Q: The target is a cytotoxin from Selenomonadales, possibly a single domain of it.

Target sequence: MPKISRSDKFIKELRKLVGKGVLTIEQVEKFLRLIEENPRHPSLRIKKIQGTADIFEASVNMSVRVSFQYIKPDTVYLRNIGEHDMTLKRP

Starting nanobody: QVQLVESGGGSVQAGGSLRLSCVASGDNIFFRPMGWFRQAPGKEREGVAALRPLADKTYYADSVKGRFTVSLDNAKNTVYLQMNSLKPEDTALYYCAAGRPGAKSGLLTEEYDYWGQGTQVTVSA

Predicted structure:
Amino acid sequence: MPKISRSDKFIKELRKLVGKGVLTIEQVEKFLRLIEENPRHPSLRIKKIQGTADIFEASVNMSVRVSFQYIKPDTVYLRNIGEHDMTLKRP
Amino acid sequence: QVQLVESGGGSVQAGGSLRLSCVASGDNIFFRPMGWFRQAPGKEREGVAALRPLADKTYYADSVKGRFTVSLDNAKNTVYLQMNSLKPEDTALYYCAAGRPGAKSGLLTEEYDYWGQGTQVTVSA
């Protein structure tokens, strides 16, 4: 099972989205459980972000995305969380 | 694998204070429920205080409410237990525990997957 780490900015971004009402804590908790236990779950819709070497995108809900990297040997590094267009601008 | 190391235990007189620390390595504890448990000789391990940092929720056993405070330092990946107004009944081996990412764990031992080795707290009358 992967280790999960994050950037400092990720926490601030997450809190802002929750405050806006576009993201719930329960949706984040489900996302974390899925990444740990079943990273191939279809709702994650993992894909590589074009124009980057190793940055990927996953879905948390209909509008909210997480950008992340795989760090060997076993870490998922969460970089940014934002509404869809924002993660593409700042992967 | 989360590794947890407790420190800060010791002997104090009743009415004293101690602060326990639990340094986590190998994973970011912001995404995990974190708990403090204790076990006195001949008793079962019991939940004392817990924190779900993601949800910004804390839990306390009735016996410690108002006296103990759980907190987290994200930069140090460390959870603390501030113990004030200590009583002889607080004498126990104190354990730090971590649950799975995104879990909604509270004060039950079965809700936690990773455990430290414990730090002894002894409160004399």

A: Every structure and outcome here is predicted by a model, and none rests on a binding measurement.

Q: Numbering each chain sequentially, what do p.Ala55Thr in the binder's CDR2 and p.Lys104Ser in CDR3 do?

A: The mutant underperforms the starting template in silico. Thr55 rests more firmly against target Ile25, but Ser104 loses the lysine's salt bridge to target Glu26. Binder Leu54 also sheds much of its packing, and a new salt bridge from binder Asp56 to target Arg15 apparently cannot compensate.

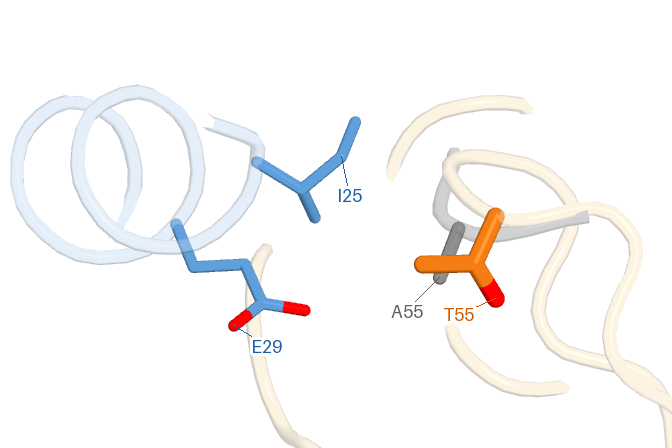
The p.Ala55Thr site near target Ile25 and Glu29, with the old side chain gray, the new one orange and target residues blue. Only one of the repeated predictions is pictured each time, with dashes for its possible hydrogen bonds; a bond that most other predictions lack is treated as absent in the text.

Q: What about p.Phe31Asn in CDR1 with p.Asp113Ala in CDR3?

A: A weaker binder is expected. Phe31 lies against target Arg6 and a hydrophobic patch of Ile4, Phe10, Leu32 and Leu78, while the small, polar Asn31 keeps only Leu32. Binder position 113 makes no lasting contact either way, so the uncovered patch is the likelier cause.

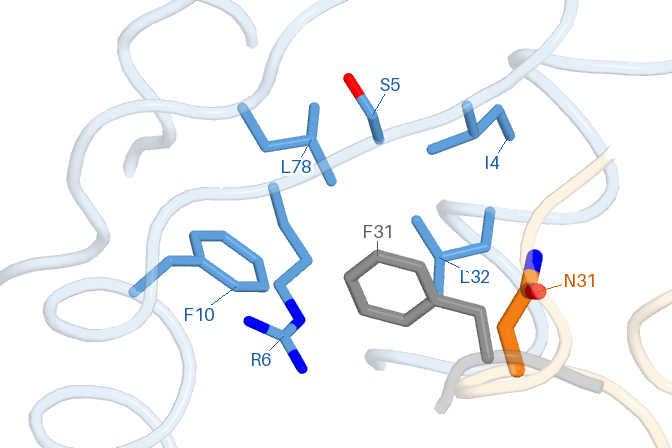
The p.Phe31Asn site with target Ile4, Phe10, Leu32 and Leu78.

Q: And p.Leu54Ser in CDR2 with p.Pro101Tyr in CDR3?

A: This mutant underperforms in silico. Ser54 hydrogen-bonds to target Glu29 but gives up leucine's nonpolar contacts with target Leu14, Ile25 and Val28. Tyr101 adds target Leu32 and Arg33 to proline's partners, yet the binder shifts and its Phe31 leaves target Ile4, Arg6 and Phe10.

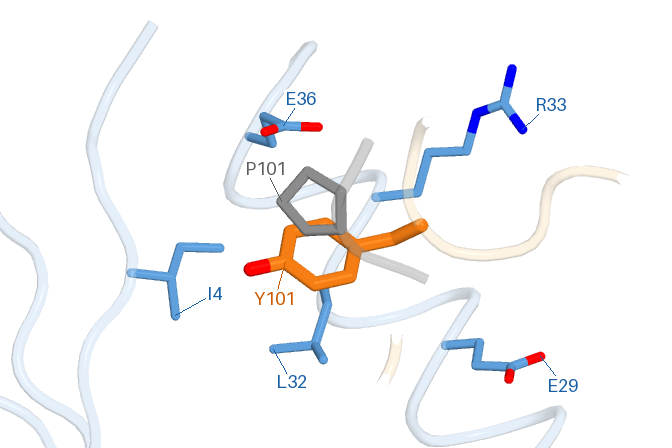
The p.Pro101Tyr site with target Ile4, Leu32, Arg33 and Glu36.

Q: How does p.Leu54Gly fare with p.Gly102Arg in CDR3?

A: It is expected to be a much weaker binder, and no reliable placement emerges. Glycine removes the side chain that covers target Leu14 and Val28. Arginine adds bulk and positive charge where Gly102's backbone bonds to target Arg33. Either could be responsible.

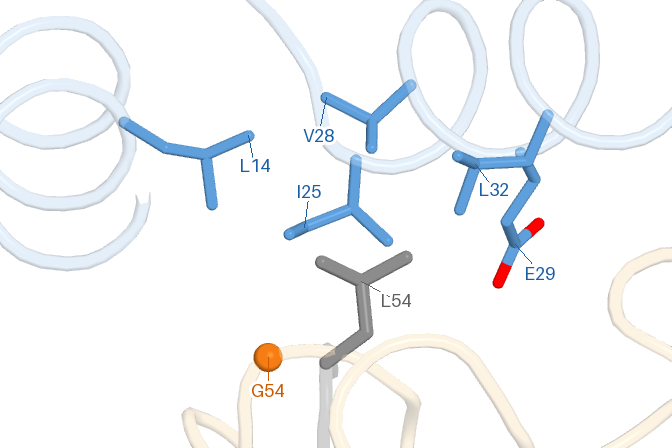
The p.Leu54Gly site with target Leu14, Ile25 and Val28.

Q: Suppose CDR1 takes p.Asp27Glu and p.Phe31Lys.

A: The mutant underperforms the template in silico. Asp27 touches target Lys3 and hydrogen-bonds to the backbone of target Ile4, whereas Glu27 ends up near the like charge of target Glu36. Lys31 retains only target Ile4 and Leu32, and its charge probably suits that greasy surface poorly.

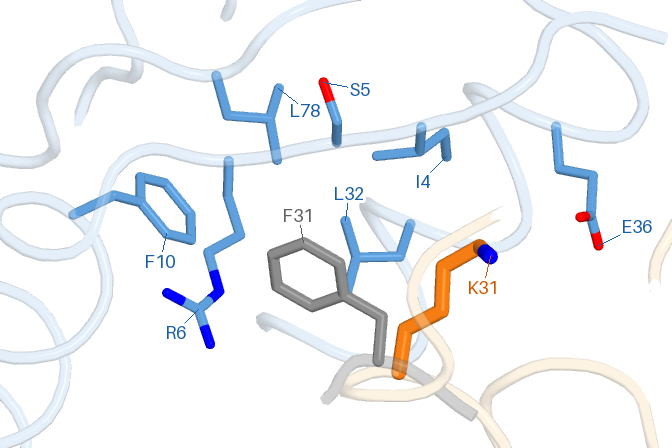
The p.Phe31Lys site with target Ile4, Phe10 and Leu32.

Q: What happens with p.Asp27His and p.Ala55Glu?

A: A far weaker binder is expected, with no dependable docked structure. Histidine may disturb Asp27's bond to the target's N-terminal strand, and Glu55 would put an acid near target Glu29, which alanine only brushes. Both explanations are tentative.

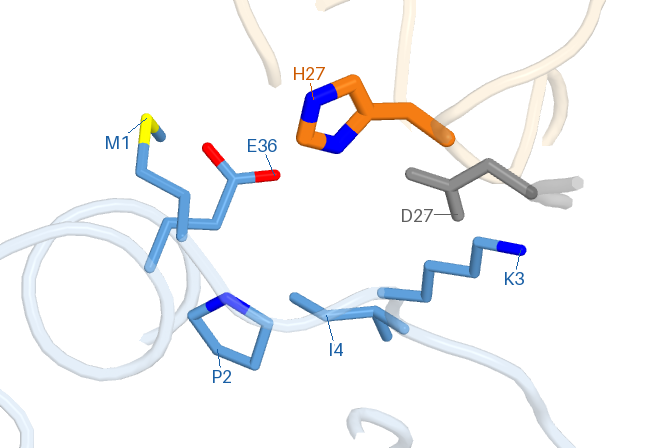
The p.Asp27His site with target Lys3 and Ile4.

Q: What about p.Gly26Leu in CDR1 with p.Asp113Ala?

A: This mutant outperforms in silico and becomes the template, carrying both substitutions. The contacts do not explain why. Leu26 grazes target Lys3 much as glycine does, and Ala113 stays off the target. Binder Asn28 even loses target Arg6, and binder Leu54 loses target Glu29. Neither substitution can be credited alone.

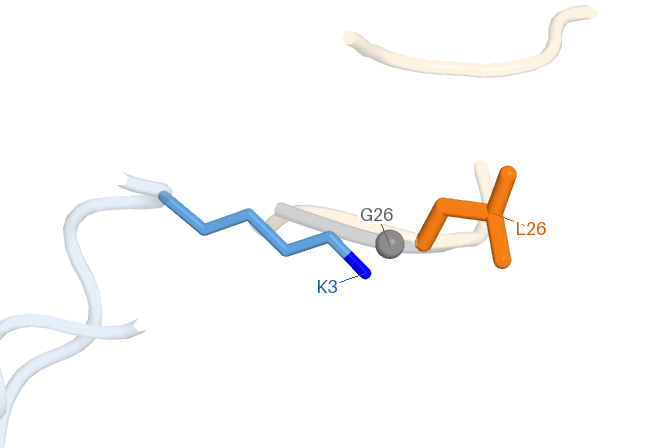
The p.Gly26Leu site with target Lys3.

Q: How do p.Pro53Tyr and p.Leu54Arg, neighbours in CDR2, fare?

A: They underperform by a wide margin in silico. Tyr53 loses proline's faint contact with target Arg15. Arg54 forms a salt bridge with target Glu29 but abandons target Leu14 and Val28. The binder shifts, drawing its Phe31 off target Ile4, Arg6 and Phe10. The charge pair seems a poor trade for nonpolar packing.

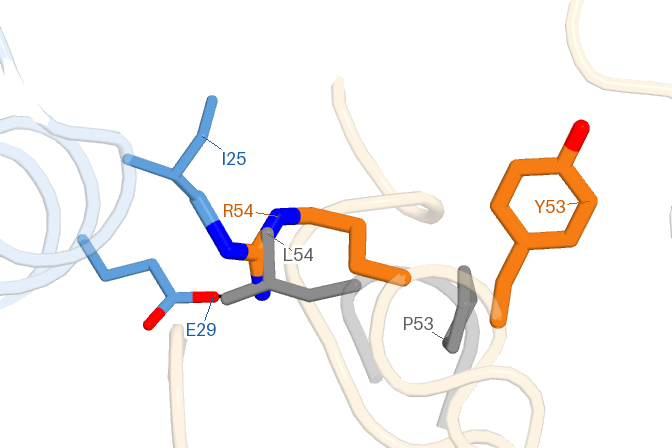
The p.Leu54Arg and p.Pro53Tyr sites with target Ile25 and Glu29, the old binder overlaid on the new pose.

Q: And p.Arg52Lys in CDR2 with p.Gly102Tyr?

A: The mutant is expected to be a weaker binder. Lys52 preserves the salt bridge to target Glu29, but Tyr102 leans on target Arg33 without glycine's backbone bond. Nearby, binder Arg100 loses its salt bridge to target Glu36 and binder Pro101 leaves target Ile4, suggesting that the ring unsettles CDR3.

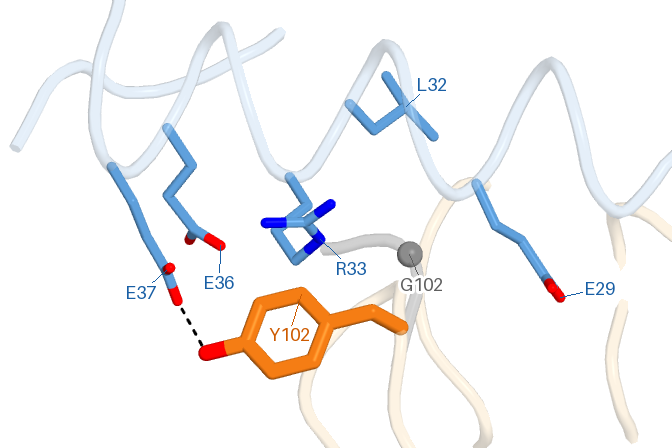
The p.Gly102Tyr site with target Arg33 and Glu36.

Q: What comes of p.Phe31Pro with p.Gly102Ser?

A: In silico, it underperforms heavily. Pro31 has only a glancing contact with target Leu32, leaving the hydrophobic patch largely vacant. Ser102 meets target Leu32 and Arg33 and hydrogen-bonds to target Glu36, but the backbone bond to Arg33 is gone.

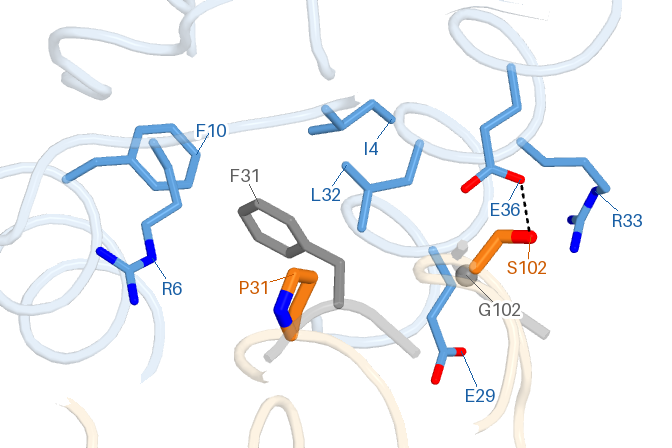
The p.Phe31Pro and p.Gly102Ser sites with target Phe10, Leu32, Arg33 and Glu36.

Q: What if CDR1 takes p.Leu26Met and p.Phe30Pro?

A: The mutant performs about the same in silico, so the template stays. Met26 drifts from target Lys3, and Pro30 merely skims target Ile11, where the phenylalanine rests. Binder Phe31 picks up Ile11 and binder Asp27 gains a hydrogen bond to target Ser5, which may offset the losses.

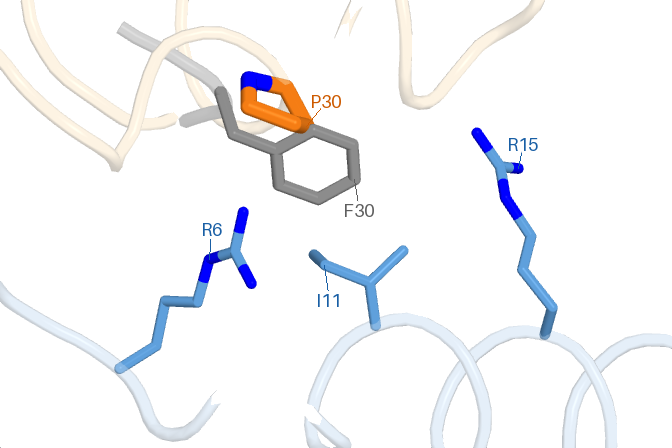
The p.Phe30Pro site with target Arg6, Ile11 and Arg15.

Q: How about p.Phe31Leu with p.Leu54Pro?

A: This is expected to be a much weaker binder, and its position on the target is uncertain. Both substitutions alter side chains that cover hydrophobic target surface. Leucine keeps that character, while proline shortens the reach toward target Leu14 and Val28 and constrains the backbone, making it the likelier culprit.

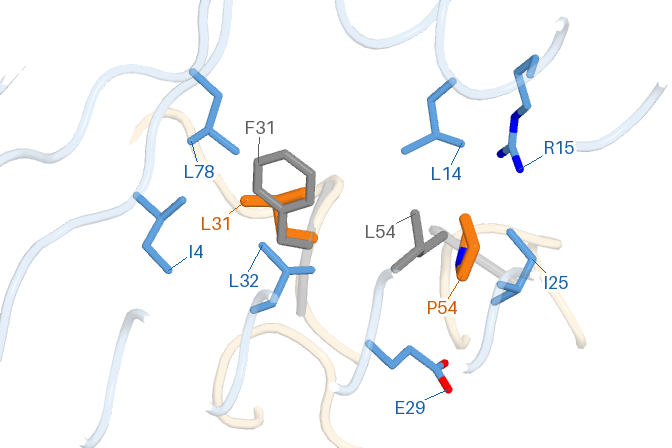
The p.Phe31Leu and p.Leu54Pro sites with target Ile4, Leu14 and Leu32, the mutant overlaid on the template's pose.

Q: And p.Phe31Arg with p.Leu107Gly in CDR3?

A: The mutant greatly underperforms in silico. Arg31 forms a salt bridge with target Glu36 and keeps only target Leu32 from the patch. The binder shifts, and its Arg100 loses Glu36. Binder position 107 has no stable target contact with either residue, though glycine could loosen the loop.

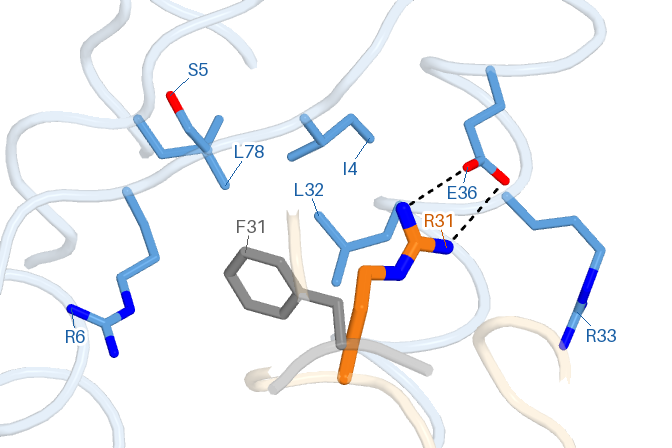
The p.Phe31Arg site with target Ile4, Leu32 and Glu36.

Q: What does p.Phe31Leu do alongside p.Pro101Leu?

A: A stronger binder is expected, and both substitutions enter the template. Leu31 sits against target Phe10, Ile11 and Leu32, giving up Ile4, Arg6 and Leu78. Leu101 keeps target Ile4 and Glu36, adds Leu32, and makes a backbone hydrogen bond to Glu36, plausibly through the amide hydrogen that proline lacks.

Binder Asp27 now bonds to target Ser5 and Arg6, while binder Arg100 loses its salt bridge. The leucines appear to share the patch, though their separate effects are unknown.

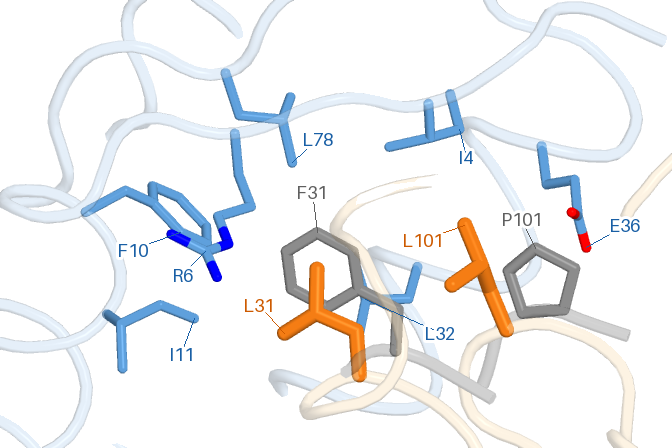
The p.Phe31Leu and p.Pro101Leu sites with target Ile4, Phe10, Ile11, Leu32 and Glu36.

Q: What about p.Arg100His and p.Gly102Pro in CDR3?

A: They underperform sharply in silico. His100 loses arginine's already faint contacts with target Met1 and Glu36. Pro102 touches target Glu29 but drops the backbone bond to target Arg33, perhaps because its rigid ring reshapes the loop. Binder Asp27 also lets go of target Ser5.

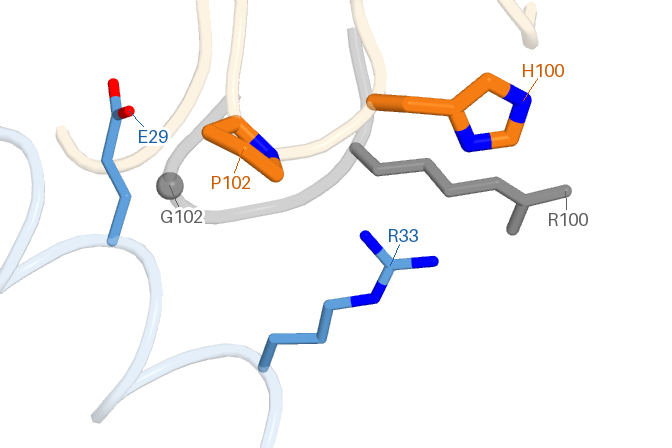
The p.Gly102Pro and p.Arg100His sites with target Glu29 and Arg33, the old binder overlaid on the new pose.

Q: How does p.Arg32Leu in CDR1 fare with p.Arg52Gln?

A: A much weaker binder is expected, with no trustworthy pose. In the template, binder Arg32 pairs with target Glu36 and binder Arg52 with target Glu29. Neutral replacements cannot form those salt bridges, which probably hold the binder against this helix.

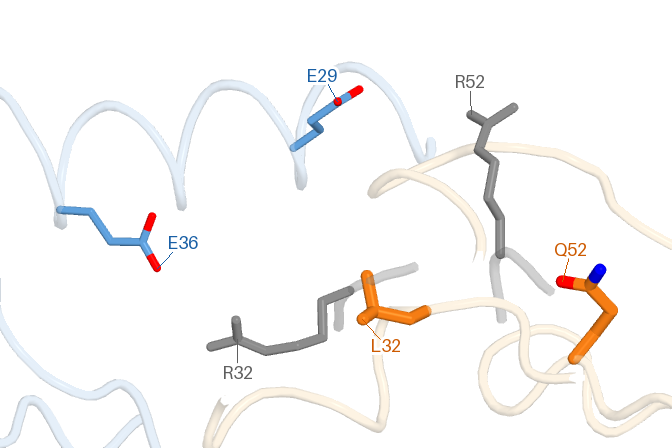
The p.Arg32Leu and p.Arg52Gln sites with target Glu29 and Glu36.

Q: And p.Asp27Asn with p.Arg100Lys?

A: The mutant roughly matches the template in silico and is not adopted. Asn27 loses the hydrogen bond to target Ser5 but keeps the backbone-mediated bonds with target Arg6, so charge may be dispensable here. Lys100 gains a salt bridge to target Glu37, while binder Leu31 loses target Ile11.

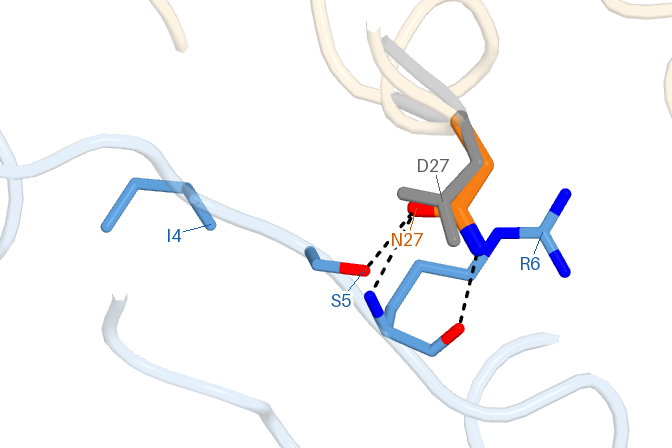
The p.Asp27Asn site with target Ile4, Ser5 and Arg6.

Q: What follows from p.Arg32Trp with p.Tyr114Trp in CDR3?

A: It underperforms severely in silico. The binder adopts another pose, in which neither tryptophan holds onto the target. Tyr114 only grazes target Met1 in the template, so losing Arg32's salt bridge to target Glu36 is the more plausible cause, though added bulk may contribute.

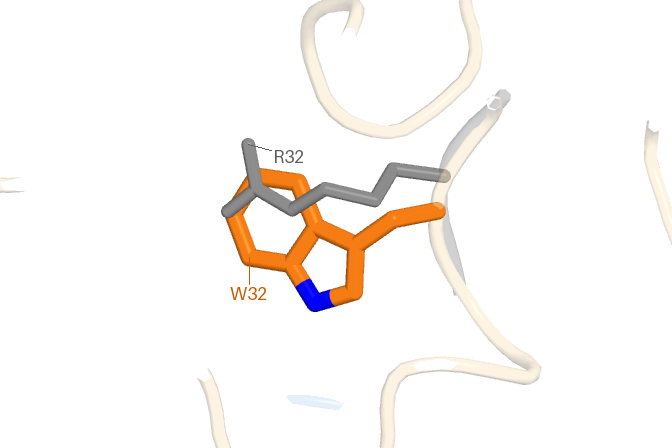
The p.Arg32Trp site, the old binder overlaid on the new pose, with no target residue near enough to draw.

Q: What about p.Asn28Trp in CDR1 with p.Leu101Gln?

A: The mutant is expected to be a far weaker binder. It docks differently, with Trp28 against target Glu29, Leu32, Arg33 and Glu36, far from Asn28's bond to the backbone of target Ile4. Polar Gln101 hydrogen-bonds to target Glu29 and surrenders leucine's contacts with Ile4, Leu32 and Glu36.

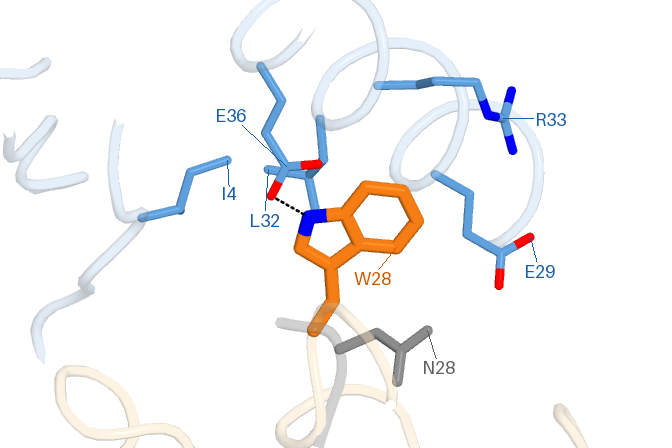
The p.Asn28Trp site with target Ile4, Leu32 and Glu36, the old binder overlaid on the new pose.

Q: Which design comes out best overall?

A: The template carrying p.Gly26Leu, p.Phe31Leu, p.Pro101Leu and p.Asp113Ala. It far outperforms the starting nanobody in silico, and its interface is predicted with confidence.

Final sequence: QVQLVESGGGSVQAGGSLRLSCVASLDNIFLRPMGWFRQAPGKEREGVAALRPLADKTYYADSVKGRFTVSLDNAKNTVYLQMNSLKPEDTALYYCAAGRLGAKSGLLTEEYAYWGQGTQVTVSA

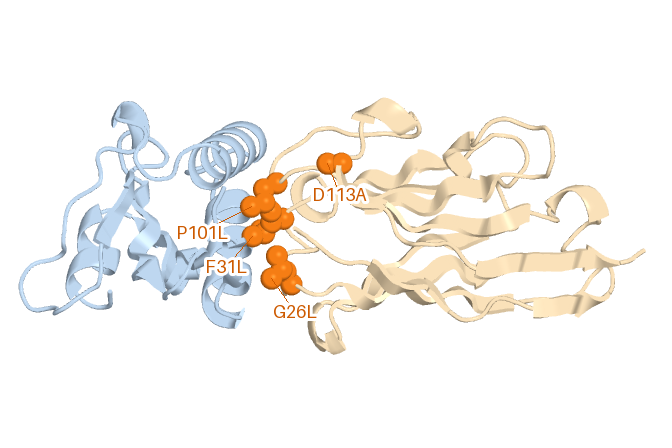
The whole final complex, with the target pale blue, the binder pale orange and the side chains that differ from the start as orange spheres.

Q: What does this target want from a binder?

A: The predictions favor nonpolar side chains over its hydrophobic face: binder Leu31 and Leu101 on target Ile4, Phe10, Ile11 and Leu32, and binder Leu54 on target Leu14 and Val28. They also favor positive residues at binder positions 32 and 52, opposite target Glu36 and Glu29. Small polar residues at binder positions 27 and 28 bond to the target's N-terminal strand, and binder Gly102 bonds through its backbone to target Arg33.

They disfavor polar or charged residues or proline at binder positions 31 and 54, any tested replacement of Gly102, and removal of the positive charges facing those glutamates. New salt bridges do not appear to repay lost hydrophobic packing. Since the substitutions all come in pairs, these preferences for individual positions remain inferences.